Researcher: A binder for this IS200/IS605 family transposase has to cover a surface of strands and helices where greasy side chains lie among histidines and charged groups. How does it bury the former without stranding the latter?

The target sequence is: MSFELISASHAVGEANYHMQFTPAYRKSIFGDDCVKTLTRDYLLAAGKRYNISISAISFGPDHCHLFVVNCKNHSPAQVAGLLKGFSSHMMRKHHAKLFCKILAGKKFWTSGYFYRTVGAVNTVTIQHYVEESQSKHWKHAKQAQTKLIEFNSKRSAL

The starting minibinder is: ERLLRVIKIKDIAIGLKILEELKKAFESKKAEANRDGDPEDAESFFKSLRESVERGDFYVILQ

Modeller: We can take that edit by edit, comparing each variant with the parent, the best design so far. Every structure and outcome here is computed, with no laboratory measurement behind it.

Researcher: Is E40→K/S52→E, in the binder's second helix, an improvement over the starting design?

Modeller: No, it is predicted to be a step backward. E40's hydrogen bond to the backbone of target R116 disappears, and K40 finds no steady partner. E52 keeps serine's bond to target S58 and adds bonds to H63 and the G60 backbone. Burying a carboxylate may cost more than those repay, but either edit could be responsible.

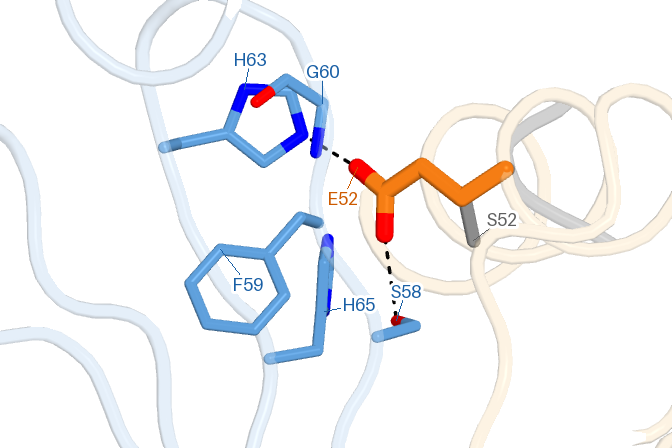
S52→E beside target S58, G60 and H63, with the old side chain gray, the new one orange and the target blue. The close-ups each come from a single predicted structure, whose polar contacts are dashed; the discussion ignores those that don't recur across predictions.

Researcher: Does F45→Y, in the same helix, bind more tightly than the parent?

Modeller: No, predicted binding is essentially unchanged. Either ring lies against target H18, Q20, H65 and F114. Tyrosine loses touch with R116, and its hydroxyl gains no hydrogen bond, so the ring seems to be what counts.

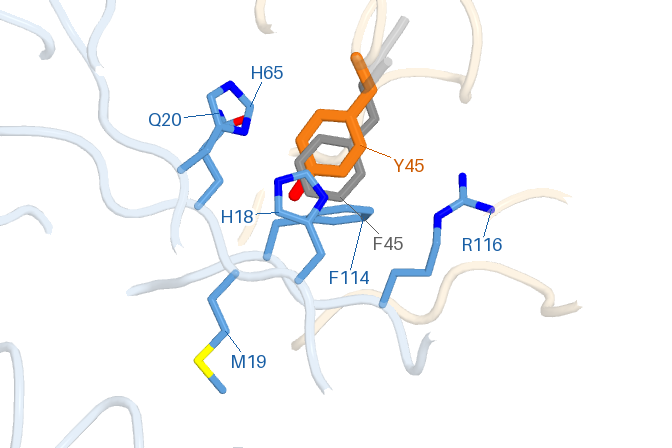
F45→Y among target H18, Q20, H65, F114 and R116.

Researcher: Would L62→M, at the end of the binder's second strand, raise or lower binding?

Modeller: Neither, most likely. Leucine touches target V130, while methionine touches Q127 on the same helix, apparently an even trade.

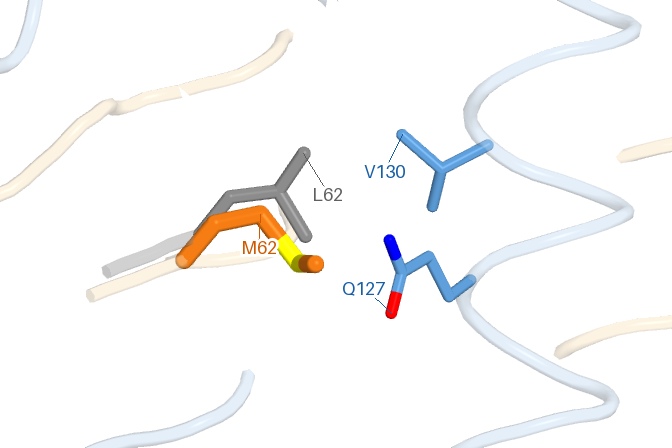
L62→M near target Q127 and V130.

Researcher: With S28→K in the first helix, would you call the binder stronger or weaker?

Modeller: Neither; it is modelled as comparable. Serine and lysine both lack a steady target contact. Binder E40's bond to target R116 lapses here, as in both preceding variants, so it looks dispensable.

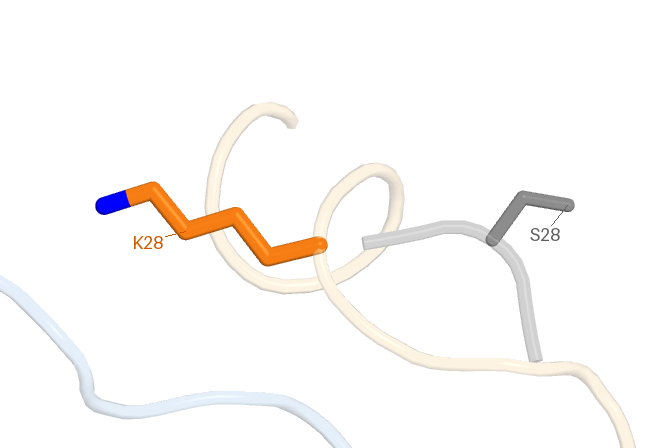
S28→K, with the old binder laid onto the new pose and no target residue close enough to draw.

Researcher: Is L22→A/Y59→G an improvement?

Modeller: No, it is predicted to be a large step backward, and the binder has no reliable placement. In the parent, L22 on the first helix touches target F67. Y59, on the second strand, rests against target R40 and F59 and pairs backbones with I57. The edits strip away nonpolar surface, and glycine may also loosen the strand, though their effects cannot be separated.

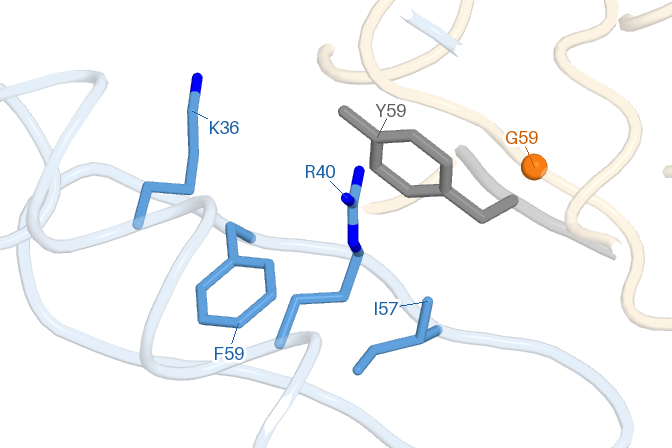
Y59→G with target K36, R40, I57 and F59.

Researcher: Does E21→R/V60→S bind more tightly?

Modeller: No, predicted binding is weaker, and the pose is again too uncertain to read. The parent's E21, on the first helix, lies against target T125 and I126, while its strand residue V60 meets V130. Reversing a charge or making a greasy contact polar could each do harm.

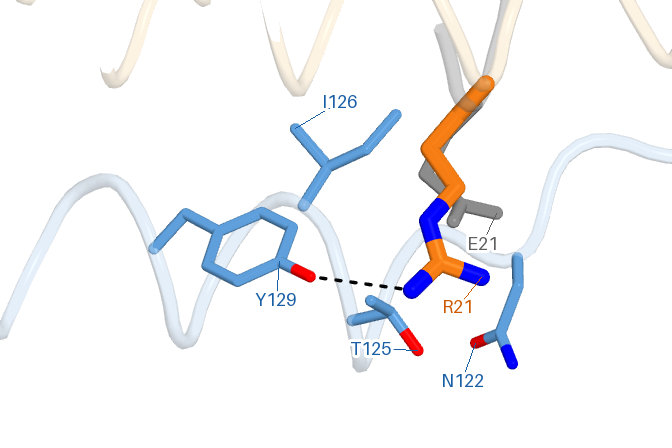
E21→R near target N122, T125, I126 and Y129.

Researcher: Would V6→Q, in the first strand, raise or lower binding?

Modeller: Lower it, most likely. Valine rests against target R40, whereas glutamine hydrogen-bonds to R40 and D41 and touches L44. Elsewhere, binder D57 loses its backbone bond to target F59. The new bonds may merely replace bonds to water while the strand pairing suffers.

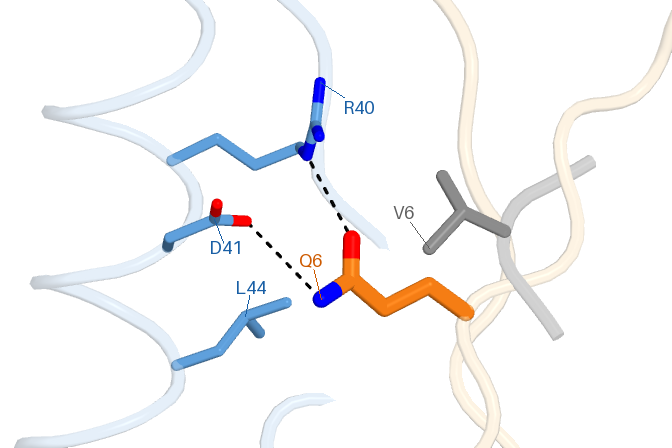
V6→Q beside target R40, D41 and L44.

Researcher: Does F26→M, in the first helix, make a stronger or weaker binder?

Modeller: Stronger, by prediction, so it becomes the parent. Phenylalanine touches V118 in a target loop, while methionine reaches H18 and F67 on the target's strands. A flexible, nonpolar chain probably settles where the rigid ring cannot.

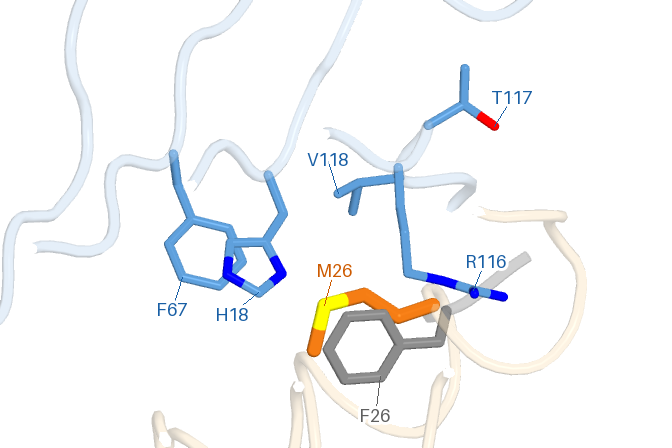
F26→M with target H18, F67 and V118.

Researcher: Is K17→L/L49→F an improvement on this new parent?

Modeller: No, the prediction is a step backward. Position 17, in the first helix, touches target Y129 either way. F49, in the second, keeps leucine's contacts with target H65 and F67 and adds H18 and S58. However, binder P39 leaves target F114, and binder R55 approaches the like-charged target K36. The ring may shift its helix, but it is not tested alone.

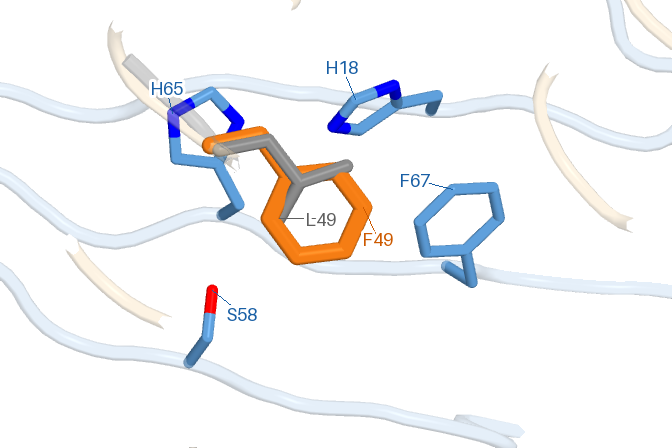
L49→F among target H18, S58, H65 and F67.

Researcher: Does S52→L/D57→S bind more tightly?

Modeller: No, predicted binding is far weaker. L52 spreads onto target G60, H63 and H65 but cannot make serine's hydrogen bond to S58. In the loop before the binder's second strand, S57 keeps the backbone bond to target F59 but reduces a salt bridge with K36 to a neutral hydrogen bond. Both losses could contribute.

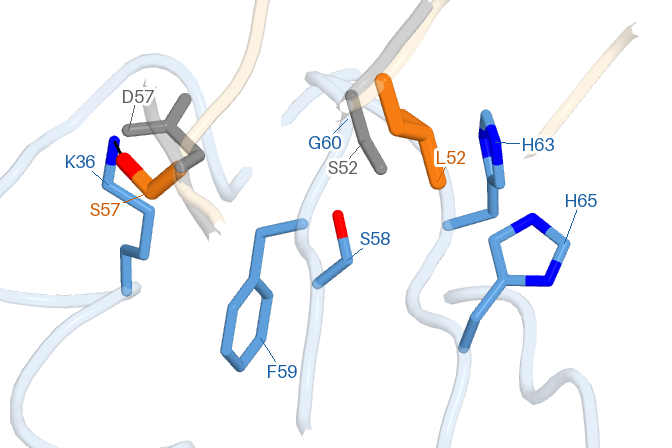
S52→L and D57→S with target K36, S58, F59, G60, H63 and H65.

Researcher: Would S52→A alone raise or lower binding?

Modeller: Lower it, most likely. Alanine only grazes target S58 and F59, and the hydrogen bond is gone. This isolates the position and suggests that serine's hydroxyl matters. The setbacks with glutamate and leucine are consistent with a spot that needs something both small and polar.

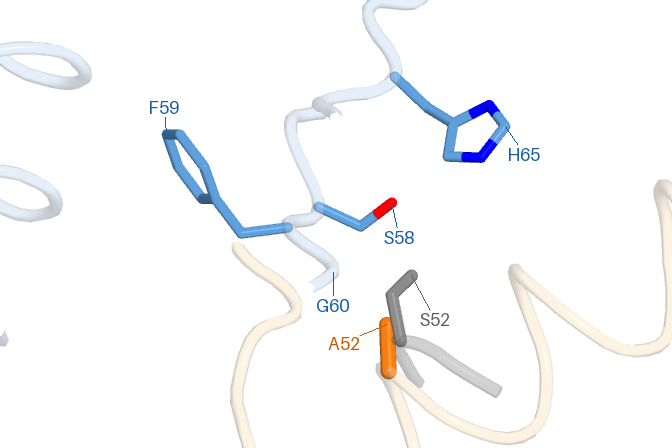
S52→A beside target S58, F59, G60 and H65.

Researcher: Would you call L22→I/E40→R stronger or weaker?

Modeller: Weaker, as modelled. I22 keeps target F67 but loses I126, and binder M26 also slips off F67. R40 hydrogen-bonds to target Q20 and the R116 backbone and lies against F114, where glutamate made only glancing contact. Isoleucine's earlier branching may upset the nonpolar cluster, although arginine could share the blame.

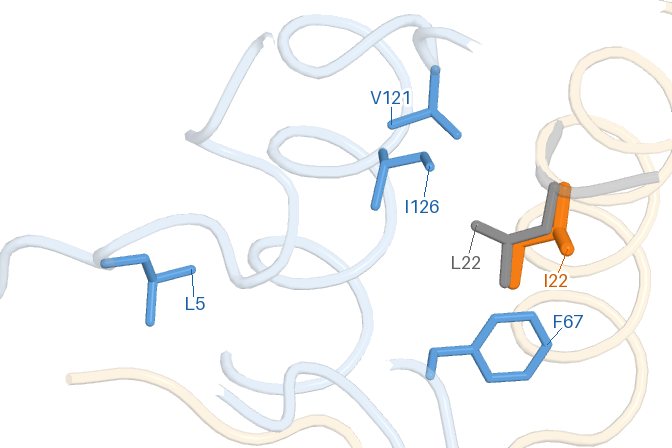
L22→I with target L5, F67, V121 and I126.

Researcher: Is E21→R/A25→R, both in the first helix, an improvement?

Modeller: No, it is a large predicted step backward. R21 keeps target T125 and I126 and adds Y129. R25 retains target G119 but loses alanine's contact with V121, and binder M26 leaves F67 for V118. Arginine may be too bulky so near the target loop. E21→R has now appeared in two losing variants, though never alone.

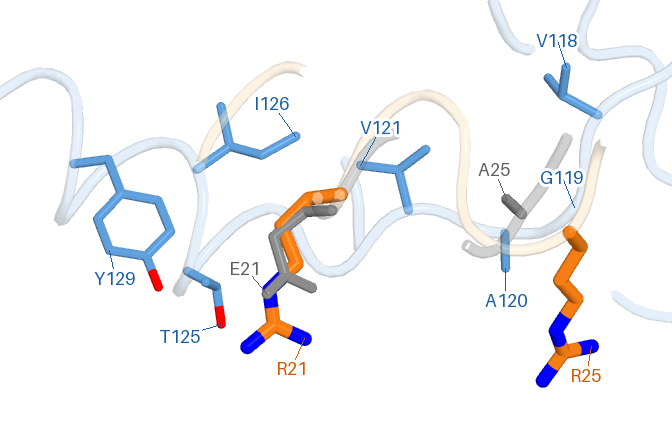
E21→R and A25→R near target G119, V121, T125, I126 and Y129.

Researcher: Does V60→L bind more tightly?

Modeller: No, predicted binding is weaker. Both residues touch target F3, but leucine trades V130 for A56. Binder I61 then loses target A56, and binder L22 loses I126. Being greasy seems insufficient here; valine's compact shape and preference for strands probably matter too.

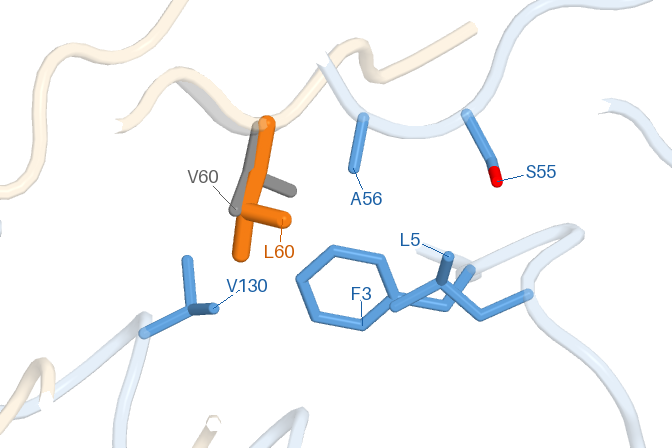
V60→L among target F3, A56 and V130.

Researcher: Would K29→V/S48→E raise or lower binding?

Modeller: Raise it, most likely, and both edits carry forward. In the loop after the first helix, K29 gives up a salt bridge to target E14 and a bond to the R116 backbone, while V29 settles against V118 and G119. In the second helix, E48 loses serine's hydrogen bond to target H63, keeps one to H65 and gains a salt bridge with R26. The nonpolar contact, the charge pairing or both could explain the gain.

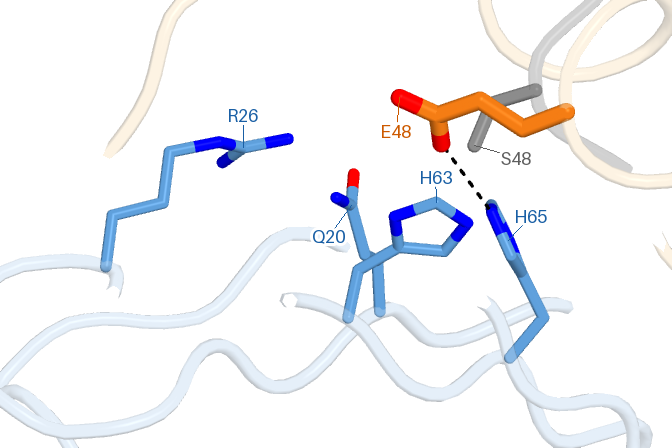
S48→E with target Q20, R26, H63 and H65.

Researcher: Is I14→V, in the first helix, stronger or weaker than that parent?

Modeller: Neither; the prediction is comparable, so the parent stays. Valine keeps target Y129 and S133 and loses E132, suggesting that isoleucine's extra carbon adds little.

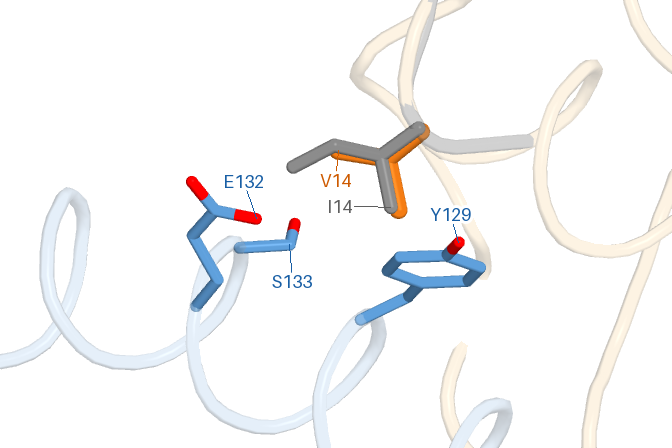
I14→V against target Y129, E132 and S133.

Researcher: Is L4→M/G37→N, both in binder loops, an improvement?

Modeller: Yes, a predicted improvement, and both are kept. M4 rests on target L44, which leucine only brushes. G37 hardly meets target Y113, whereas N37 lies against Y115 and hydrogen-bonds to its backbone. Nearby, binder A33 and N34 gain contacts with target T117 and R116, respectively, as some other loop contacts lapse. Both edits appear to firm up loose contacts, and neither can take sole credit.

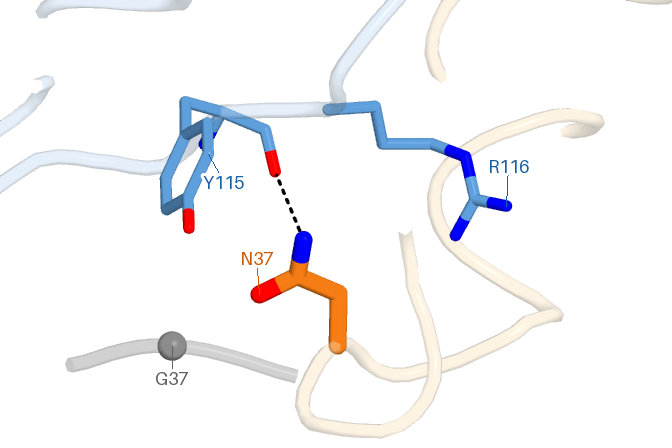
G37→N beside target Y115 and R116, with the old binder laid onto the new pose.

Researcher: Which design is best overall?

Modeller: This last one, carrying L4→M/F26→M/K29→V/G37→N/S48→E. It is predicted to bind far better than the start, with a confidently modelled interface.

Its sequence is: ERLMRVIKIKDIAIGLKILEELKKAMESVKAEANRDNDPEDAESFFKELRESVERGDFYVILQ

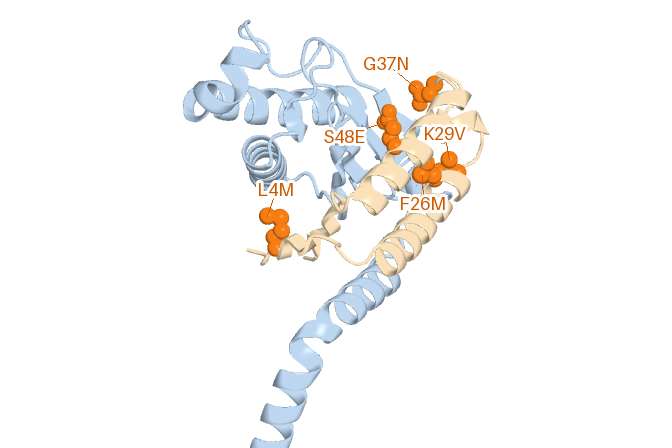
The whole final complex, with the target pale blue, the binder pale orange and side chains that differ from the start as orange spheres.

Researcher: So what does this target want from a binder?

Modeller: The predictions favor well-fitted nonpolar side chains over target H18, F67, I126 and V130, supplied by binder L22, M26, L49 and V60. Flexible methionine suits position 26, and compact valine suits 6 and 60. Position 45 accepts either ring tried, while 14, 28 and 62 tolerate their substitutions.

The favored designs also keep binder D57, Y59 and I61 paired with the target's strand, a small hydroxyl at 52, and an acid at 57 facing target K36. Paired edits give less certain support to M4, V29, N37 and E48, whose salt bridge to target R26 does not persist in the final model.

The predictions argue against glutamine at 6, alanine at 52 and leucine at 60, and, in combination, against trimming 22 and 59 or placing arginines at 21 and 25. Added contacts are a poor guide on their own, since several variants gain them while their predicted binding falls.